Client: I have two sequences to work from.
Target, a TusA-family sulfurtransferase from a Deltaproteobacteria bacterium: MNPPDETLDLTGVPCPQNAARTLMLLARMDSGEVLELIIDDGEPISLVPESIEDEGHEILSQEQLPDGRWRLRVQVD
Starting binder, a nanobody: QVQLVESGGGLVQAGGSLRLSCAASGFTSDSYIVYWYRQAPGKEREWVAAIDTGVGVTEYADSVKGRFTISRDNAKNTVYLQMNSLKPEDTAVYYCYVRRGSEYWGQGTQVTVSA

Structure prediction before any mutation:
């Protein structure tokens, strides 16, 4: 698996602040770059992926970590 | 149709202040992210600051932290960039930008900071 171009750890950050911060970072990245994003289980994994896709970015993978958090890899549109 | 109009640019001496405005219209949602970018002659366009108009979350480039403040007036659909302690290296055309399915750029407003 290729290393990401950026990482963002949003552990403990609730919706909608977590989605806003994710979208702000994605918009500053170049098309085709990959962000590795960490978010909590629950509302974050339910809503943040939708926000990402609504902006036109592609979610390459969603993996739940042993501690329950989620690791997403997002390709910038 | 979506429209972004910047204003407030001008000529100012180093150490001075300016406030830029970005008036937005045509958006169907009450929440979107407004970005400020700038482009100096001979340089690539660079991000400066961003604000989510619904949530109020803000972010700043390191080069402007502590000097620039982004804010919003949702009643006017306007985002402001307050620029304090201006330096000659802040000289650039400043653009507001929104990404919402498509990319929307304003026309730009010139900021010139003299030594």
């Amino acid at each position: 698996m290729n290393p990401p171009d950026e990482t963002l750890d949003l552990t403990g950050v609730p919706c909608p602040q977590n989605a806003a911060r994710t979208l702000m970072l994605l918009a500053r990245m170049d098309s085709g770059e990959v962000l590795e994003l960490i978010i909590d289980d629950g509302e974050p994994i339910s809503l943040v992926p939708e926000s990402i896709e609504d902006e036109g970015h592609e979610i390459l993978s969603q993996e739940q970590l042993p501690d329950g958090r989620w690791r997403l890899r997002v390709q910038v549109d | 149709q979506v429209q972004l109009v910047e204003s407030g640019g001008g000529l100012v001496q180093a150490g001075g202040s300016l406030r830029l405005s970005c008036a937005a219209s045509g958006f169907t949602s009450d929440s979107y992210i407004v970005y400020w970018y700038r482009q100096a002659p001979g340089k690539e366009r660079e991000w400066v600051a961003a604000i989510d108009t619904g949530v109020g979350v803000t972010e700043y480039a390191d080069s402007v932290k502590g000097r620039f403040t982004i804010s919003r007036d949702n009643a006017k659909n306007t985002v402001y960039l307050q620029m304090n302690s201006l330096k000659p290296e802040d000289t650039a055309v400043y653009y507001c930008y929104v990404r919402r399915g498509s990319e929307y750029w304003g026309q730009g407003t010139q900021v010139t900071v003299s030594a």
Where does the binder sit on the target?

Consultant: Mostly on a target helix, where P16, Q17, A20, R21, L23, M24, A27 and R28 form a greasy strip with positive charges beside it. Acidic E55 and D77 lie nearby. From the binder, I33 in CDR1 rests against L23 and M24, while Y35 touches M24 and A27 and hydrogen-bonds to the backbone of L23. In CDR2, A50, D52, V55, V57 and E59 cover the helix, with E59 in a salt bridge to R21. In CDR3, R99 pairs with D77. Numbers simply count along each chain, not by an antibody scheme. The structures and the binding effects here are all computed; they are plausible, but nobody has measured them.

Client: The first mutant combines T28A in CDR1 with E103K in CDR3. What happens?

Consultant: T28A plus E103K is predicted to improve binding, so both mutations enter the template. Neither T28 nor A28 has a steady target contact. E103 has none either, but K103 forms a salt bridge with the target's D77. The likely reason is charge: lysine attracts an aspartate that glutamate would repel. Y35 also gains a hydrogen bond to E55, though E59 loses its salt bridge with R21. T28A is never tested alone, so its share is unknown.

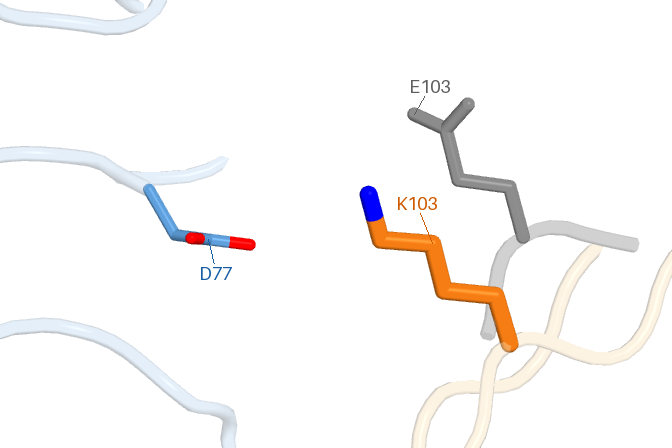
E103K beside target residue D77, with the old side chain in gray, the new one in orange and the target in blue. Throughout, dashed lines are the polar contacts of just the one model drawn; the description keeps to bonds found in a majority of the models.

Client: Next is D52N, in CDR2. D52 lies against the target's A20. How does the mutant do?

Consultant: D52N is predicted to destabilize the complex severely, and the template stays as it is. Asparagine is almost the same size as aspartate but carries no charge, and the model finds no dependable placement for this mutant. The template shows D52 touching only A20, with no charged partner, so the contacts don't explain so large a loss.

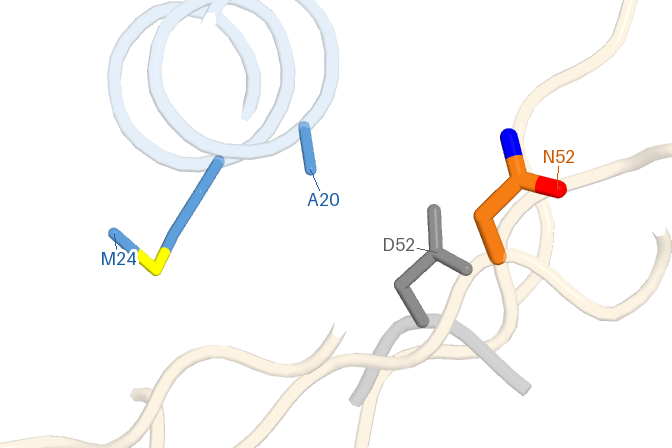
D52N near target residues A20 and M24.

Client: What about I33N in CDR1 together with R99M in CDR3?

Consultant: With I33N and R99M, the modelled interaction gets weaker, and neither mutation is kept. In the template, I33 fits against L23 and M24; N33 keeps M24, loses L23 and hydrogen-bonds to the backbone of A20. R99 holds D77 through a salt bridge and also contacts E55, whereas M99 touches only E55. A plausible reading is that a polar group replaces a greasy one and a useful positive charge disappears, but the pair doesn't show which matters more.

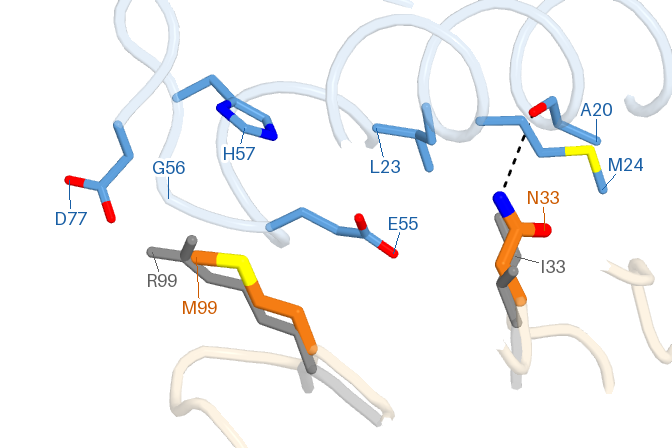
I33N and R99M, with target residues L23, M24, E55 and D77 among those drawn.

Client: Then Y35W in CDR1 with R99H in CDR3. Y35 currently touches A27 and hydrogen-bonds to E55.

Consultant: Y35W with R99H is expected to hurt badly, so the template keeps Y35 and R99. No trustworthy arrangement emerges, which means there are no new contacts to read. Tryptophan is bulkier than tyrosine, and histidine is a less dependable positive charge than arginine near E55 and D77. Either could contribute, and the mutant can't separate them.

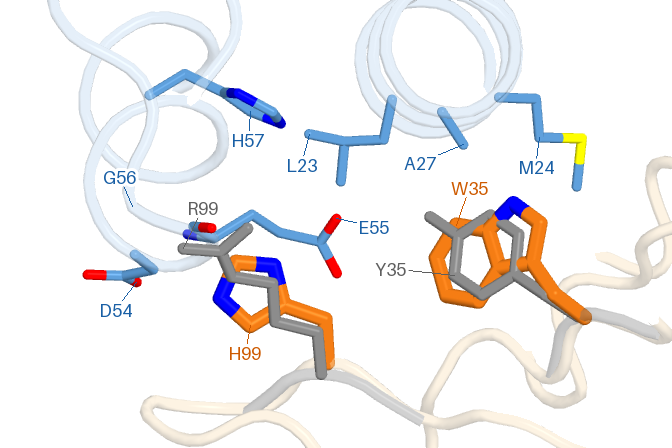
Y35W and R99H laid onto the earlier design's pose, near target residues M24, A27 and E55.

Client: Back to position 52, this time with D52A. Does that change the picture?

Consultant: D52A is predicted to be harmless, neither helping nor hurting noticeably, and it is not carried forward. A52 makes only faint contact with A20 and M24, and Y35 loses its hydrogen bond to E55. Since alanine has no charge either, losing the charge can't by itself explain the trouble with D52N. Something particular to asparagine seems to matter, and the contacts don't reveal what.

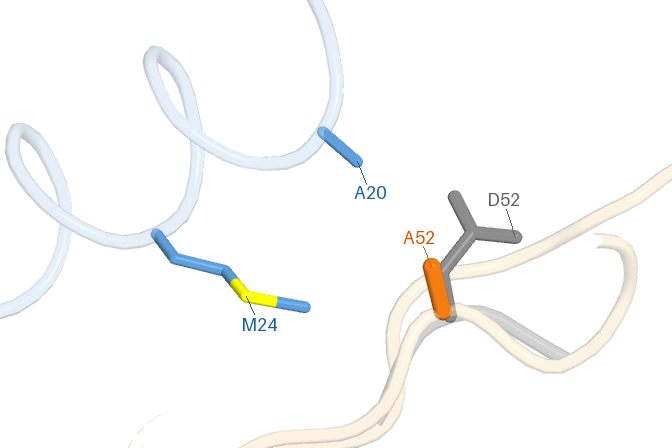
D52A near target residues A20 and M24.

Client: Now I33V in CDR1 with K103R in CDR3. Both look like conservative swaps.

Consultant: I33V plus K103R is predicted to be very harmful, and the template is unchanged. I33 reaches L23 and M24, and K103 has its salt bridge with D77; in the mutant, neither contact can be placed with any assurance. Arginine keeps the positive charge, and valine is greasy but smaller than isoleucine. This pair alone doesn't say which swap is to blame.

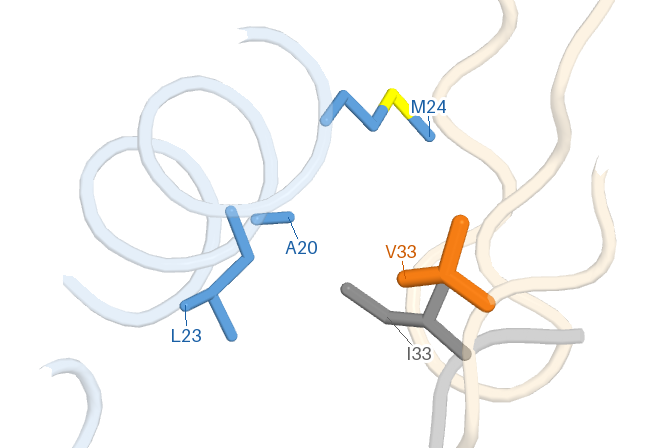
I33V near target residues A20, L23 and M24.

Client: How about Y35H in CDR1 and E59P in CDR2?

Consultant: Y35H and E59P together are predicted to impair binding drastically; neither is adopted. The template has Y35 on A27 and E55, and E59 against M24, but the mutant yields no pose worth trusting. Histidine is more polar than tyrosine, and proline is rigid and removes glutamate's charge. Both are reasonable suspects, with nothing to tell them apart.

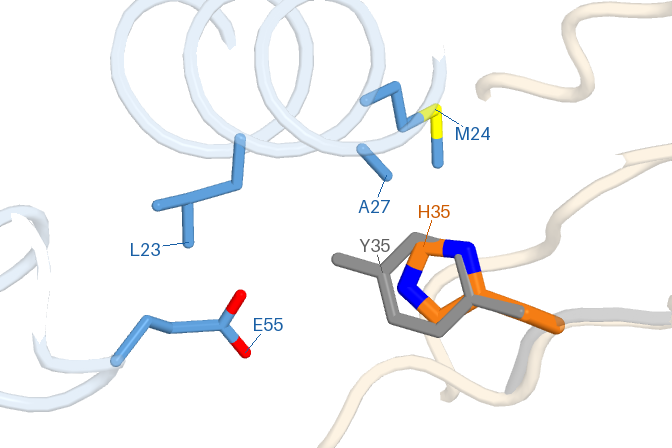
Y35H laid onto the earlier design's pose, near target residues L23, M24, A27 and E55.

Client: And Y35R with A50S? A50 is the small CDR2 residue against M24.

Consultant: For Y35R with A50S, the modelled interaction gets much weaker, so Y35 and A50 remain. The mutant's placement is too uncertain to list contacts. A long charged side chain probably suits greasy A27 poorly, and serine brings a polar group up to M24. The split between the two stays open.

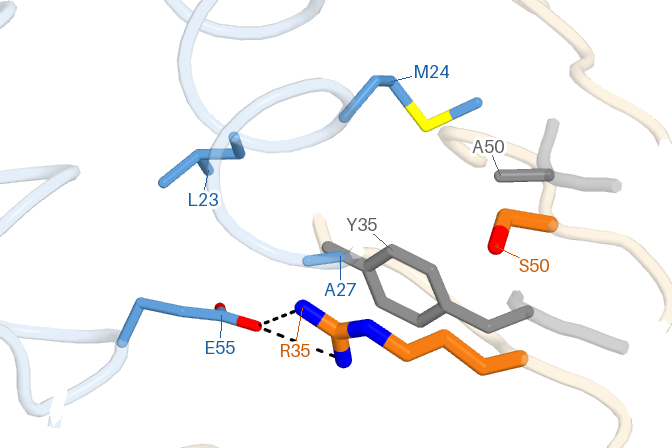
Y35R and A50S near target residues L23, M24, A27 and E55.

Client: What does I33Y in CDR1 do alongside E59V in CDR2?

Consultant: I33Y with E59V is predicted to destabilize the complex strongly, and the template doesn't move. I33's contacts with L23 and M24, and E59's with M24, have no reliable replacement. Tyrosine is much larger than isoleucine and may not fit the same space; valine gives up the negative charge near R21. Again, the two effects are tangled.

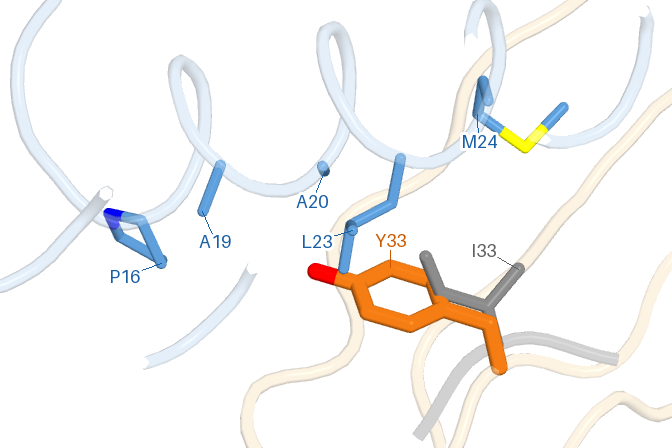
I33Y near target residues P16, A20, L23 and M24.

Client: Take I33V by itself, then, with K103 left in place.

Consultant: On its own, I33V is still expected to hurt a great deal, and I33 stays. This mutant isolates the mutation: valine at 33 is enough to cost the template its confident placement, whatever K103R adds. Valine is one carbon smaller, so it probably fills the space beside L23 and M24 less well.

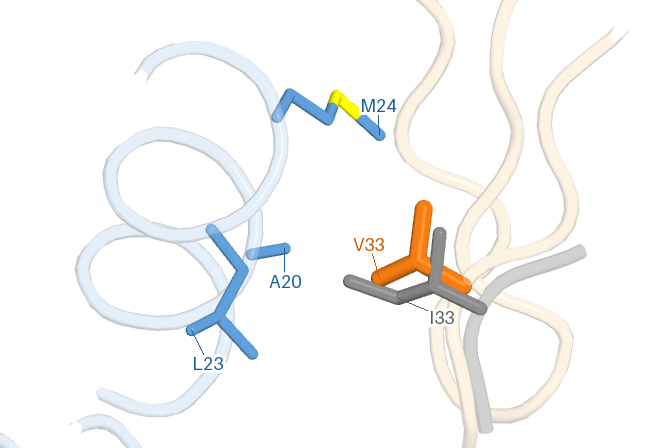
I33V alone, near target residues A20, L23 and M24.

Client: Next, Y35K in CDR1 and R99M in CDR3.

Consultant: Y35K plus R99M is predicted to be severely harmful, leaving the template as before. No pose holds up. Lysine, like arginine, puts a charge where tyrosine touches A27, while methionine removes the charge that pairs with D77. Both changes look unfavorable on simple chemistry, but their shares can't be divided.

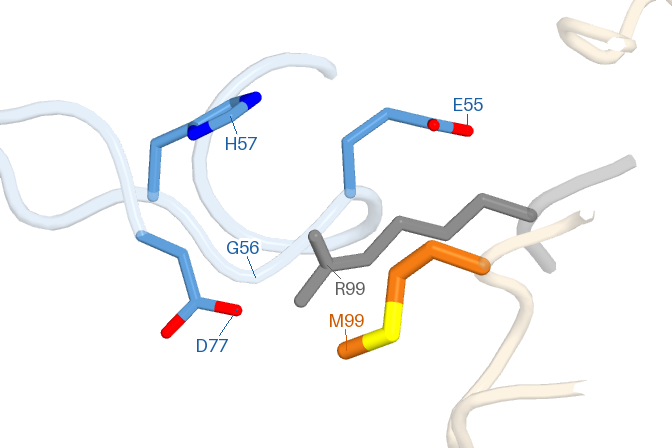
R99M near target residues E55, H57 and D77.

Client: Now Y35L in CDR1 with R100Q in CDR3. R100 has no steady target contact.

Consultant: Y35L with R100Q is predicted to improve binding greatly, and both mutations join the template. L35 gives up tyrosine's hydrogen bond to E55 but lies against A27 and R28. Elsewhere, E59 regains its salt bridge with R21, V55 reaches A20 and V57 reaches Q17, while R99 lets go of E55. Leucine is compact and greasy, which probably suits A27. Q100 shows no steady contact here, and R100Q is untested alone, so the gain belongs to the pair.

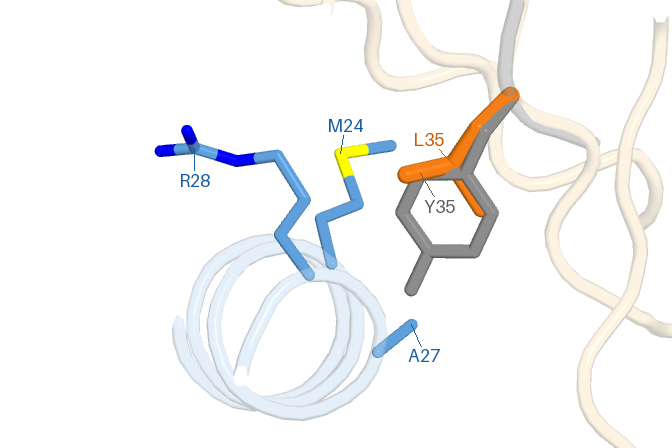
Y35L, with the old binder laid onto the new pose, near target residues M24, A27 and R28.

Client: With that template, R99 hydrogen-bonds to the backbone of M29 and D77. What does R99K do?

Consultant: R99K makes essentially no difference to the predicted binding, and R99 is retained. K99 keeps the hydrogen bond to the backbone of D77 and drops the one to M29. Lysine preserves the positive charge, which may be why the swap is tolerated.

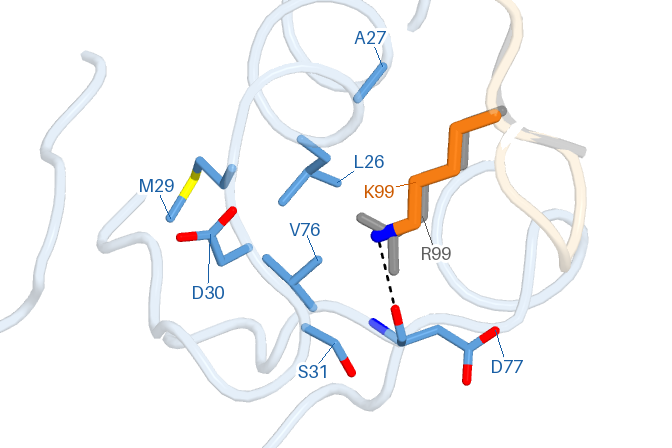
R99K near target residues M29, S31 and D77.

Client: And L35Y, which restores the earlier tyrosine, together with R99Y?

Consultant: L35Y plus R99Y is predicted to impair binding severely, so L35 and R99 stay. The mutant has no believable pose. Tyrosine at 35 is workable in the earlier template, so R99Y, which removes the positive charge near D77, is a fair suspect. That remains an inference, because the mutations arrive together.

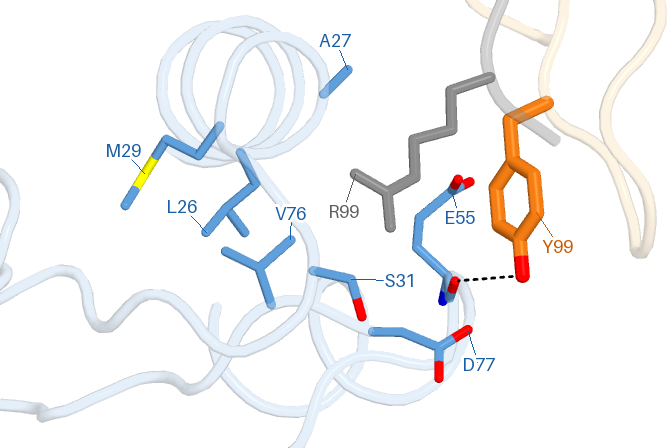
R99Y near target residues A27, M29, E55 and D77.

Client: What about V34A in CDR1? V34 has no steady contact with the target.

Consultant: V34A is predicted to stabilize the complex, and it goes into the template. A34 doesn't touch the target either, so any benefit is indirect. R99 now forms salt bridges with both E55 and D77, and the backbone of G101 hydrogen-bonds to E55. The smaller side chain may let the binder settle differently, but the contacts don't show how.

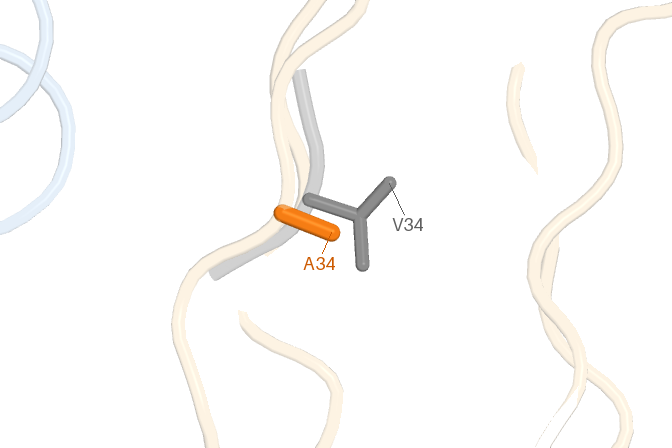
V34A, with no target residue close enough to be drawn.

Client: Next, Q100E and K103R, both in CDR3.

Consultant: Q100E with K103R is predicted to be neutral overall, and neither is carried forward. R103 keeps K103's hydrogen bond to the backbone of D77. At 100, however, the template's backbone hydrogen bond to E55 gives way to a faint contact, perhaps because two glutamates repel. G101 also loses its backbone hydrogen bond to E55, yet the prediction hardly shifts.

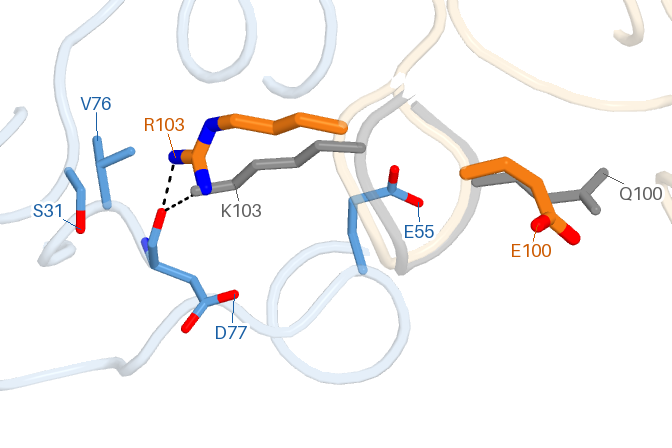
Q100E and K103R near target residues S31, E55 and D77.

Client: And I33A in CDR1 with I51N in CDR2?

Consultant: I33A with I51N is expected to hurt severely, and the template keeps both isoleucines. I33 covers L23 and M24, while I51 only grazes M24; the mutant offers no secure pose. Since I33V alone does similar damage, shrinking I33 further to alanine is probably harmful too. The part played by I51N is unresolved.

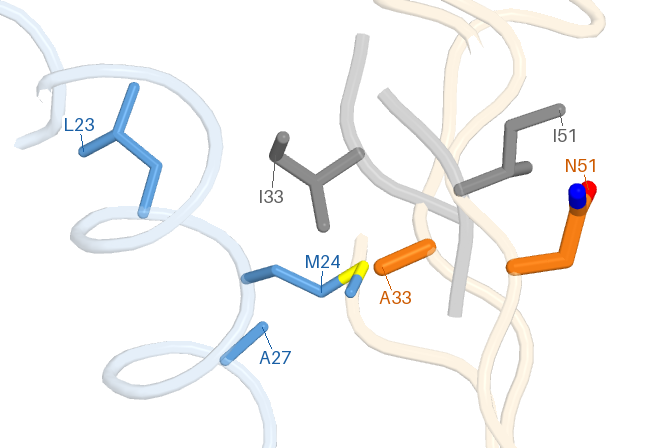
I33A and I51N near target residues L23, M24 and A27.

Client: So which design stands as the best?

Consultant: The V34A mutant, which also carries T28A, Y35L, R100Q and E103K. Its predicted binding is far stronger than the starting design's.
Best design: QVQLVESGGGLVQAGGSLRLSCAASGFASDSYIALWYRQAPGKEREWVAAIDTGVGVTEYADSVKGRFTISRDNAKNTVYLQMNSLKPEDTAVYYCYVRQGSKYWGQGTQVTVSA

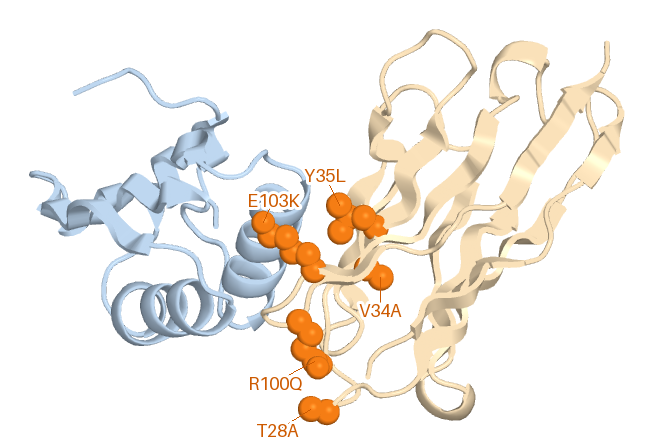
The whole final complex, with the target in pale blue, the binder in pale orange and the side chains that differ from the start as orange spheres.

Client: What does this target want from a binder?

Consultant: The predictions favor a greasy center with charges around it. At 33, keep isoleucine against L23 and M24: valine alone fails, and asparagine, tyrosine and alanine all lose in pairs. At 35, leucine against A27 and R28 belongs to the best design, and tyrosine is workable; tryptophan, histidine, arginine and lysine appear only in losing pairs. Small A50 and greasy V55 and V57 complete the helix contact, though V55 and V57 are never varied.

Around that center, charges should oppose the target's. E59 suits R21, and its proline and valine versions lose, though only in pairs. A positive side chain at 99 suits E55 and D77: lysine matches arginine, while methionine, histidine and tyrosine lose in company. At 103, lysine suits D77, and arginine looks acceptable.

Avoid asparagine at 52, even though alanine is tolerated there. And don't ignore residues that never touch the target: V34A, tested alone, is predicted to help.